Substitutions in a minibinder against a Loktanella DUF4019 domain protein

The target was the DUF4019 domain-containing protein from Loktanella, possibly just one domain of it.

Target sequence: MVSRISLHQRLTPWLLATAFGAATLAPVRAQDTPQIEQSYATALIRDALLAVNHANWTGNYTTLRDYASDAFHDANTATDLSIRLQRVRDERLDLLPVMSVEPVLQRSDVSLDQRIIRLSGYFPLQPRSITFDLEFVREDDRWLIYGLAVGAFETPPRAPAPAAQVDTPAAQD

Starting binder sequence: PLFPWVFINFSPQDVIEAVLDYLAAYSGDDDPPDDRLVFRLDGDELTLDGDDYTLRVRRVGNGLIATLT

Backbone model:
């Protein structure tokens, strides 16, 4: 059986329907849709990715497992994490560079009850950008890892640039 | 082709959406994707064929590996 899925059609209808559905029927209150500050979202993302990086560097996946939510902990043994994250080690993907650039956020969603956050996007790096998709749940006044996805893609090459492509030295003042 | 993407505690639909979002961003100066995505399920492996790529999503234990070629 063959099914056809249009990328454009699949993404667009879901986004539009979500955006239109809630605003017109309720009396105005102080906050209709919960949001997360971008600086805090970036901190959560970097914290999760560095926890993965530390586990891969040390071979210790118990700390990563225990750092995460109860559901993540119960679904994944330390051995499971070691096996799954082997691909990141085999590709020699160092996650530390996420600390040196700002991410491009493609999704930043907070549930209406403020118990789930979904953050996805990428860190633009050369020669490879680092992708992430992270889900956090609220436990004991903390946002803890529930879903963890990490990968990379080769950043599209740009034409060779003259020496003056970066911000001009005037910004160095 | 690039690294397998490692997804832990995500559904296959979540994986497909994440990779399709990447593909849209990666080809940002192209026309909108056409309807040539062909979608096939064979056991534990889901395959989507596009113009210049094949996405395979395979269950491995309690996780998913997405491979783009």
């Amino acid at each position: 059986m063959v099914s056809r899925i249009s990328l454009h059609q699949r993404l667009t209808p879901w986004l539009l329907a979500t955006a239109f559905g809630a605003a017109t029927l309720a009396p105005v209150r102080a906050q209709d849709t919960p949001q997360i500050e971008q600086s805090y979202a970036t901190a959560l993302i970097r914290d999760a990715l560095l926890a993965v990086n530390h586990a891969n560097w040390t071979g210790n996946y118990t700390t990563l497992r225990d750092y995460a939510s109860d559901a993540f902990h119960d679904a994944n043994t330390a051995t499971d994490l070691s096996i799954r994250l082997q691909r990141v080690r085999d590709e020699r993907l160092d996650l530390l560079p996420v600390m040196s650039v700002e991410p491009v956020l493609q999704r930043s969603d907070v549930s209406l009850d403020q118990r789930i956050i979904r953050l996805s996007g990428y860190f633009p790096l050369q020669p490879r950008s680092i992708t992430f998709d992270l889900e956090f749940v609220r436990e004991d006044d903390r946002w803890l890892i529930y879903g963890l996805a990490v990968g990379a893609f080769e950043t599209p090459p740009r034409a060779p640039a003259p020496a003056a492509q970066v911000d001009t030295p005037a910004a160095q003042d | 082709p690039l690294f397998p993407w490692v997804f832990i505690n995500f559904s296959p639909q979540d994986v497909i959406e994440a990779v399709l979002d990447y593909l849209a961003a990666y080809s940002g100066d192209d026309d909108p994707p056409d309807d040539r995505l062909v979608f096939r399920l064979d056991g534990d492996e889901l395959t989507l064929d596009g113009d210049d790529y094949t996405l395979r999503v395979r269950r491995v234990g309690n996780g998913l590996i997405a491979t783009l070629t």

Every structure and outcome here reflects what a model predicted about the interface, and none was measured at the bench.

The first variant gave the binder alanine in place of Asn9 and tyrosine in place of both Glu17 and Leu20. It was predicted to bind worse than the starting design and could not be placed reliably. Asn9, in a loop after the first strand, had hydrogen-bonded to the backbone of target Tyr146, which an alanine side chain cannot do. The two helix positions had contributed little contact.

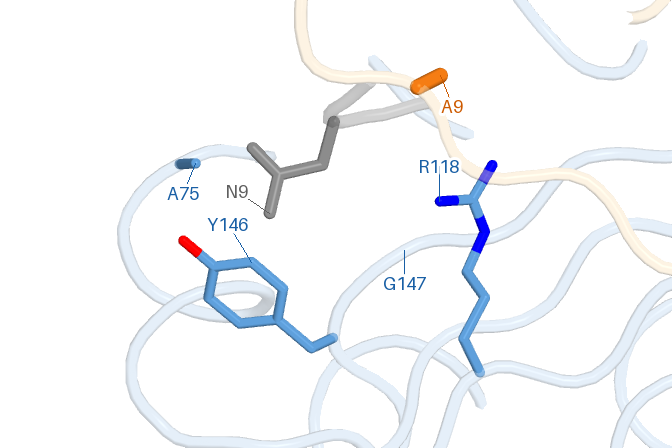
Alanine in place of Asn9 near target Tyr146 and Gly147, with the old side chain gray, the new one orange and target residues blue. In every panel, a dashed line is a polar contact in that particular model; the text counts only contacts that most of the models share.

Aspartate in place of Asn9, proline in place of Glu17 and Phe39, and asparagine in place of Asp35 were together expected to reduce affinity. The pose was again uncertain. Aspartate lacks asparagine's hydrogen-bond donor, but prolines in a helix and a strand could also have disturbed the fold.

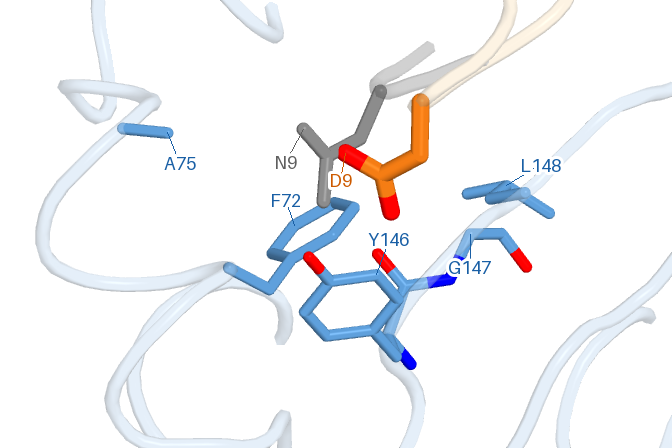
Aspartate in place of Asn9 near target Phe72, Ala75 and Tyr146.

Next came glutamate in place of Asp21 and Phe39, alanine in place of Tyr22 and asparagine in place of Asp35, a set predicted to be tolerated. Binder positions 22 and 39 lost their packing against target Phe153 and Ser3, while binder Phe3 reached target Glu154 in a shifted pose. The lost contacts seemed dispensable, and the starting design remained the current lead.

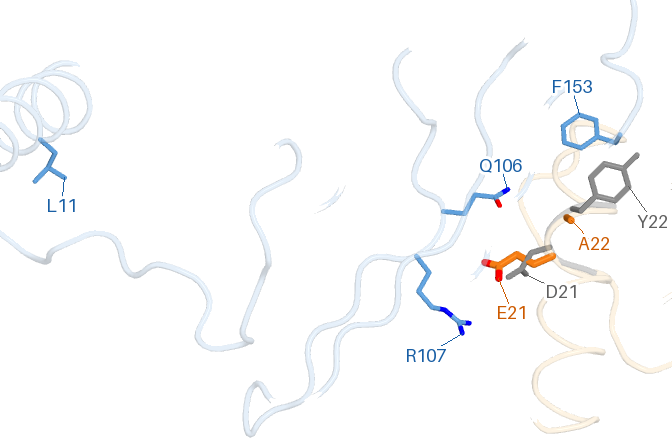
Glutamate in place of Asp21 and alanine in place of Tyr22, with target Gln106, Arg107 and Phe153.

A variant with alanine in place of Phe10, leucine in place of Tyr22 and Arg40, and threonine in place of Ala25 was predicted to bind worse. No dependable pose emerged. The binder's Phe10 ring had covered target Arg118, Asp133 and Gly147 through Ala149, a surface a methyl group could hardly fill, making this substitution the likeliest cause.

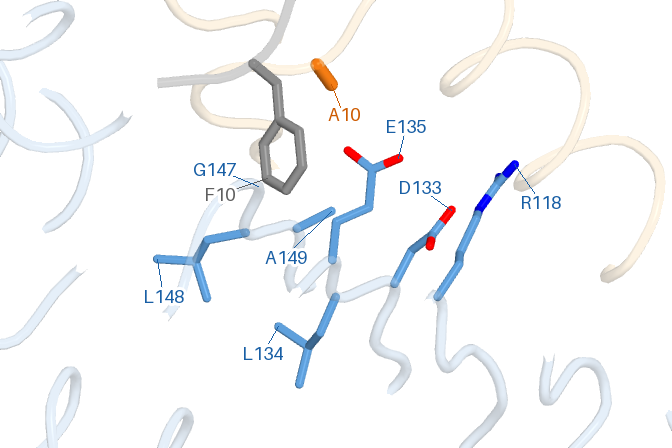
Alanine in place of Phe10 beside target Arg118, Asp133 and Gly147 through Ala149.

Valine in place of Ala25 with arginine in place of Tyr26 left predicted affinity about unchanged. On the binder's helix, Val25 grazed target Gln106, and Arg26 gave up the tyrosine's contact with target Pro156. That contact apparently mattered little at this stage. Neither substitution was retained.

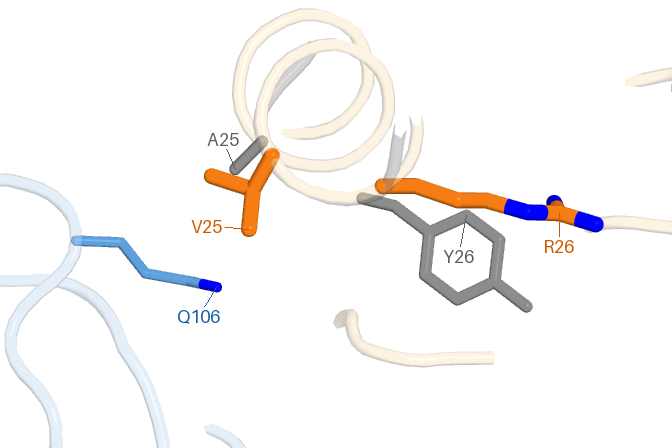
Arginine in place of Tyr26 and valine in place of Ala25, with target Gln106.

Phenylalanine in place of Ile8, together with isoleucine in place of Leu20, was predicted to be damaging. The model found no convincing complex. Binder Ile8 had nestled among target Phe72, Leu81, Arg84, Leu85 and Leu148 while its backbone bonded to Leu148. A rigid ring may have been too bulky for this largely hydrophobic pocket.

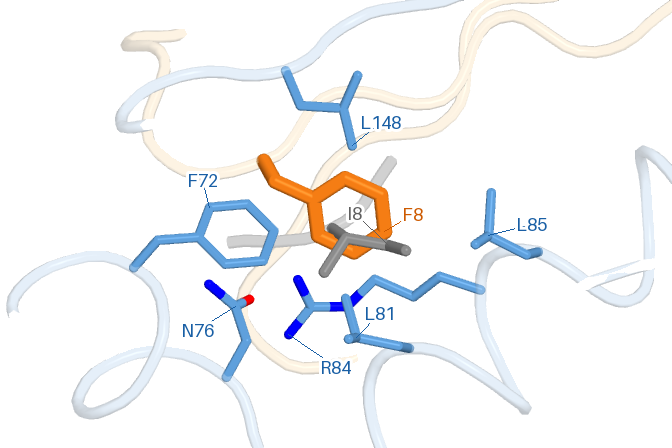
Phenylalanine in place of Ile8 among target Phe72, Leu81, Leu85 and Leu148.

Phenylalanine in place of Pro4, arginine in place of Ala18, asparagine in place of Val60 and glutamate in place of Thr67 were expected to enhance affinity. Binder Phe4 extended proline's contacts with target Arg87 and Glu91 to Val88, Gly151 and Ala152. It also made a backbone hydrogen bond with Ala152, plausibly because it had the amide hydrogen that proline lacks. Binder Arg18 and Glu67 formed salt bridges with target Asp133 and Arg87, respectively, and Asn60 preserved a backbone bond to target Arg84. The credit could not be divided, and all four substitutions entered the current lead.

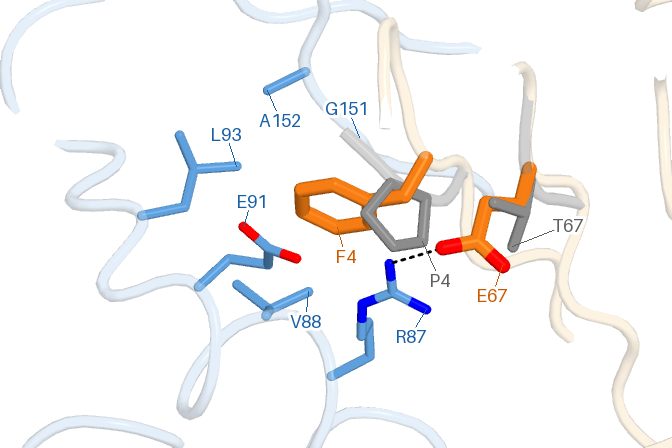
Phenylalanine in place of Pro4 and glutamate in place of Thr67, with target Arg87, Glu91 and Ala152.

With methionine in place of Phe7 and tyrosine in place of Arg18, the binder was predicted to bind worse than the current lead. Its placement was unresolved. Phe7 had rested on target Ala149, and Arg18 had paired with target Asp133. Losing the strand's ring or crowding the helix face with tyrosine might have been responsible.

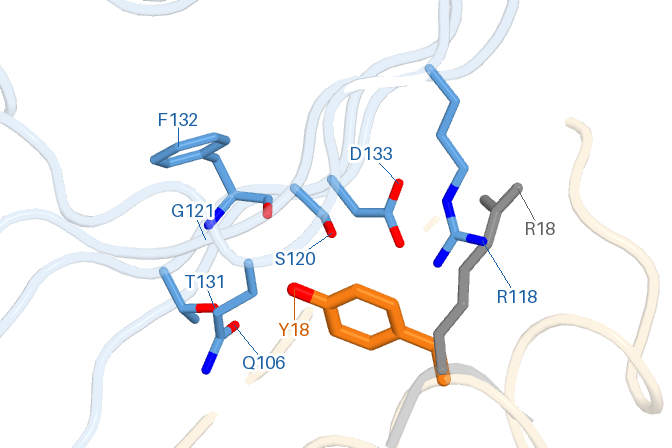
Tyrosine in place of Arg18 near target Arg118, Ser120 and Asp133.

Alanine in place of Leu2 and serine in place of Arg18 were predicted to be tolerated, and the current lead stood. Binder Ala2 kept the backbone bond to target Glu154, while Ser18 hydrogen-bonded to target Arg118 and Asp133. A small polar group could apparently stand in for the salt bridge.

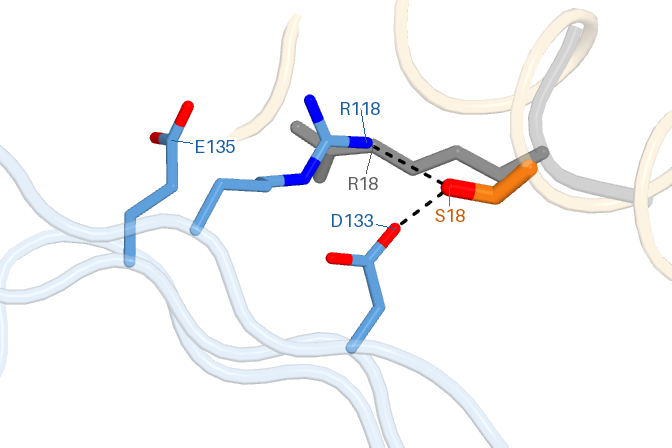
Serine in place of Arg18 with target Arg118, Asp133 and Glu135.

Tyrosine in place of Phe7, glutamate in place of Tyr22 and aspartate in place of Ser27 also made little difference to predicted affinity and were not kept. Binder Tyr7 still lay against target Ala149, suggesting room for a hydroxyl. Glu22 lost the tyrosine's contact with target Phe153, and Asp27 made no lasting contact.

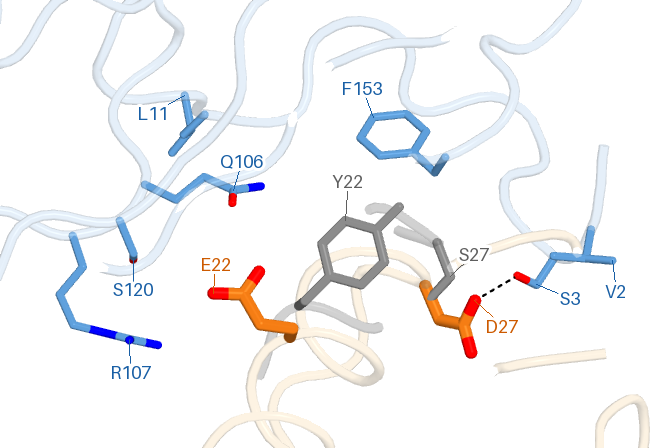
Glutamate in place of Tyr22 and aspartate in place of Ser27, with target Gln106, Arg107 and Phe153.

Asparagine in place of Leu2, serine in place of Phe10, tryptophan in place of Gly61 and tyrosine in place of Asn62 were expected to reduce affinity. No trustworthy pose was obtained. The binder again lost its Phe10 ring, along with the asparagine that had hydrogen-bonded to target Ala75, Asn76 and Arg84. Neighboring aromatics might also have crowded that loop.

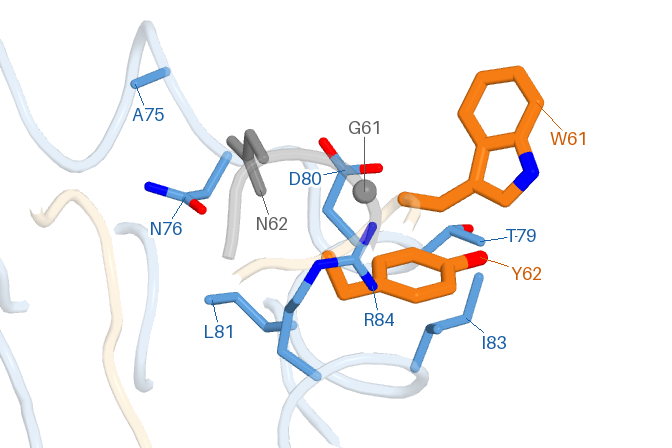
Tyrosine in place of Asn62 and tryptophan in place of Gly61, near target Ala75, Asn76 and Arg84.

Leucine in place of Phe3 with valine in place of Ala25 was predicted to be advantageous, and this variant became the current lead. Binder Leu3 touched target Phe153 as phenylalanine had, and Val25 only brushed target Gln106, so local contacts did not explain the gain. The pose moved, bringing binder Pro32 and Leu37 against target Leu11 and Leu7.

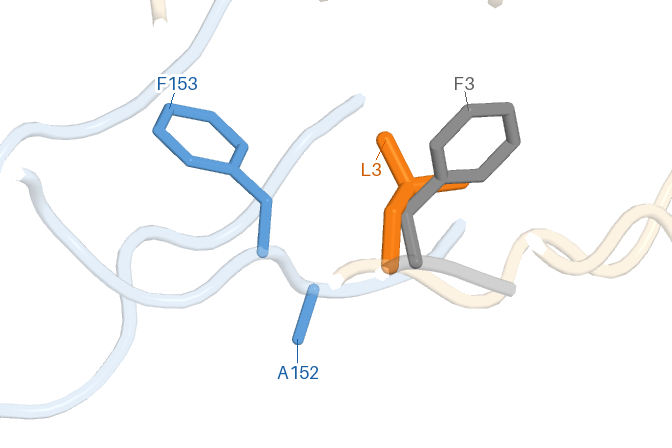
Leucine in place of Phe3 beside target Ala152 and Phe153.

The next variant had alanine in place of Leu2, valine in place of Gln13, aspartate in place of Tyr26 and phenylalanine in place of Ile65, and was predicted to bind worse. Binder position 2 lost its backbone bond to target Glu154, and position 26 left target Pro156, while Phe65 stayed on target Arg87. Since Ala2 had kept that bond earlier, the loss probably reflected the combination and its shifted pose.

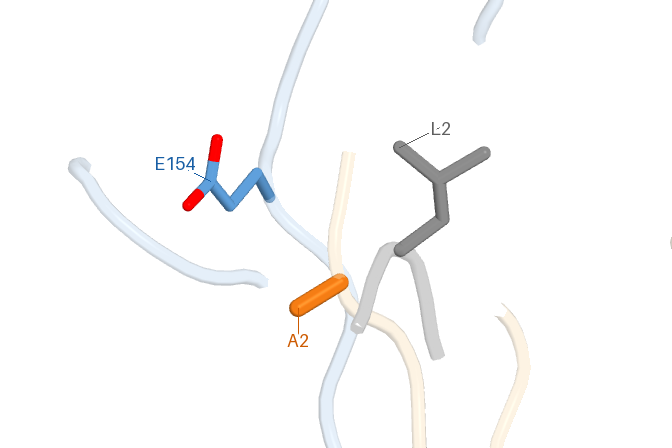
Alanine in place of Leu2 beside target Glu154.

Lysine in place of Val6, alanine in place of Leu20, arginine in place of Leu46 and leucine in place of Ile65 were predicted to be damaging. Binder Lys6 kept the backbone bond to target Val150 but moved from target Arg87 to Arg84, and Leu65 nearly lost Arg87 too. A positive charge may have been unwelcome beside these arginines. The bond between binder Leu2 and target Glu154 also disappeared.

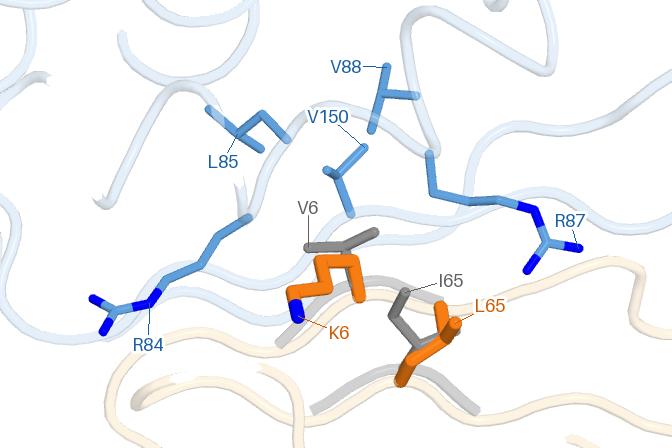
Lysine in place of Val6 and leucine in place of Ile65, with target Arg84, Arg87 and Val150.

Phenylalanine in place of Leu2, glutamine in place of Ile8, and tyrosine in place of Leu23 and Phe39 were expected to reduce affinity sharply. The complex could not be modelled with confidence. Glutamine would have put a polar amide into the greasy pocket around target Phe72, Leu81 and Leu85, a plausible but unisolated cause.

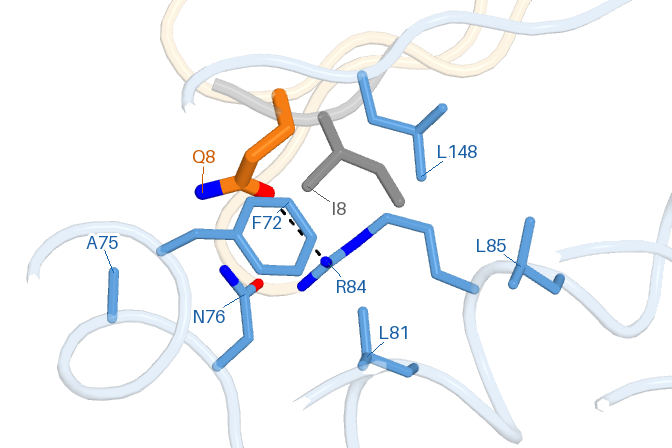
Glutamine in place of Ile8 among target Phe72, Leu81 and Leu85.

Lysine in place of Phe4, methionine in place of Trp5 and glutamate in place of Asp21 were predicted to bind far better. Binder Lys4 traded broad packing for a salt bridge with target Glu91 and retained the backbone bond to Ala152. Flexible Met5 lost tryptophan's hydrogen bond to target Thr131 but lay along Thr131, Phe132 and Ala149 through Gly151. Binder Glu21 bridged to target Arg107 and Arg118, where the shorter aspartate had made no stable contact. It had formed no such bridges in an earlier variant, so its benefit may have depended on the new pose. All three substitutions were carried into the current lead.

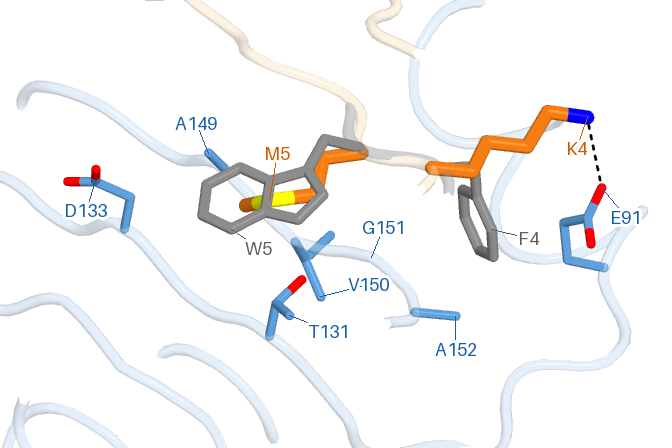
Lysine in place of Phe4 and methionine in place of Trp5, with target Glu91, Thr131 and Ala149 through Ala152.

Phenylalanine in place of Lys4 with valine in place of Ile65 was predicted to bind far worse. Binder Phe4 regained its broad packing but could not form the salt bridge to target Glu91. The smaller Val65 scarcely reached target Arg87, and binder Leu2 lost its packing on target Phe153 and Glu154. More contact at position 4 evidently did not compensate.

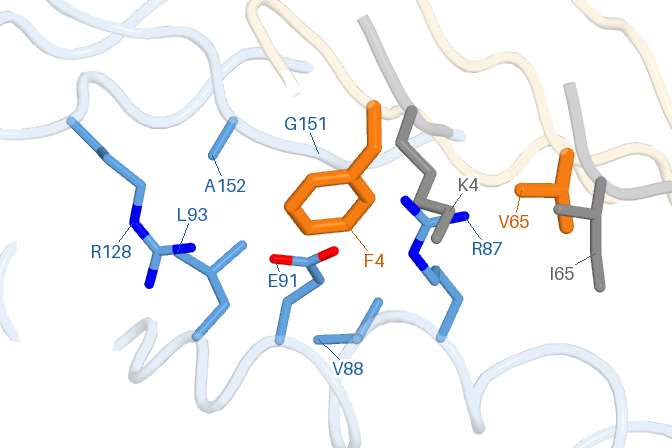
Phenylalanine in place of Lys4 and valine in place of Ile65, with target Arg87, Val88 and Glu91.

Aspartate in place of Leu2, phenylalanine in place of Lys4 and arginine in place of Tyr26 were expected to reduce affinity. The bridge to target Glu91 was again absent. Binder Asp2 kept only the backbone bond to target Glu154, and Arg26 abandoned what had become an extensive contact with target Phe153 through Pro157. Both returns to phenylalanine thus pointed toward lysine at position 4, although neither tested it alone.

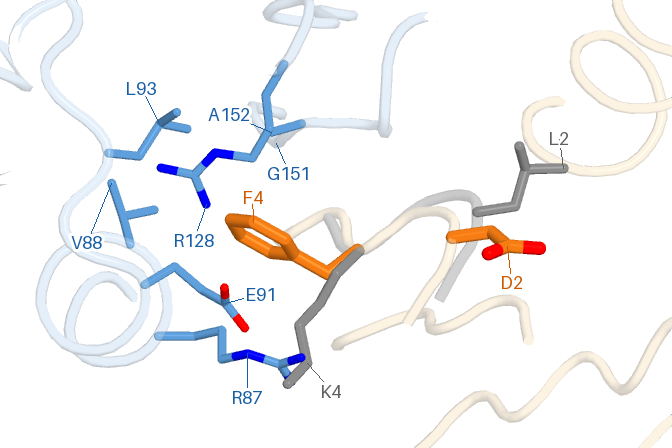
Phenylalanine in place of Lys4 and aspartate in place of Leu2, with target Arg87, Glu91 and Ala152.

The best design overall was the variant that introduced Lys4, Met5 and Glu21 while carrying Leu3, Arg18, Val25, Asn60 and Glu67 forward. It was predicted to bind far better than the start, with a confidently modelled interface.

Final binder sequence: PLLKMVFINFSPQDVIERVLEYLAVYSGDDDPPDDRLVFRLDGDELTLDGDDYTLRVRRNGNGLIAELT

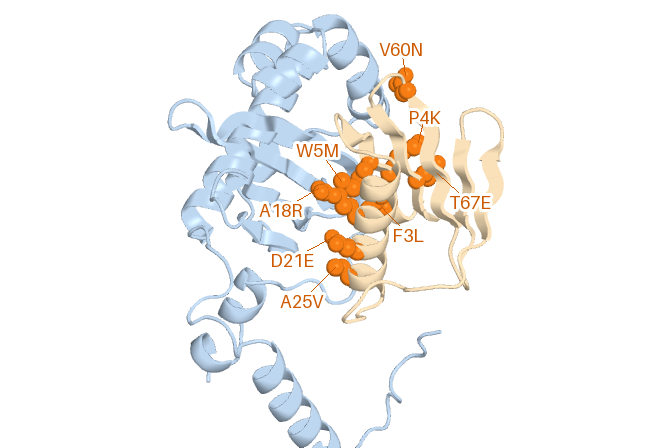
The final complex, with the target pale blue, the binder pale orange and side chains that differ from the start as orange spheres.

The predictions favor a binder strand whose positions 2, 4, 6 and 8 make backbone bonds with target Glu154, Ala152, Val150 and Leu148. Along it and the following loop, they favor lysine at 4 facing target Glu91, methionine at 5, valine at 6, an aromatic at 7, isoleucine in the hydrophobic pocket at 8, an asparagine donor at 9 and phenylalanine at 10. On the binder's helix they favor arginine or a small polar residue at 18 near target Asp133, and glutamate at 21 facing target Arg107 and Arg118. Binder Tyr22 and Tyr26 were replaceable early but packed widely in the final pose, and Ile65 rested on target Arg87. They disfavor proline at 4, positive charge at 6, aromatic or polar residues at 8, small residues at 10 and bulky ones at 61 and 62, though each preference was inferred from substitutions made in combination.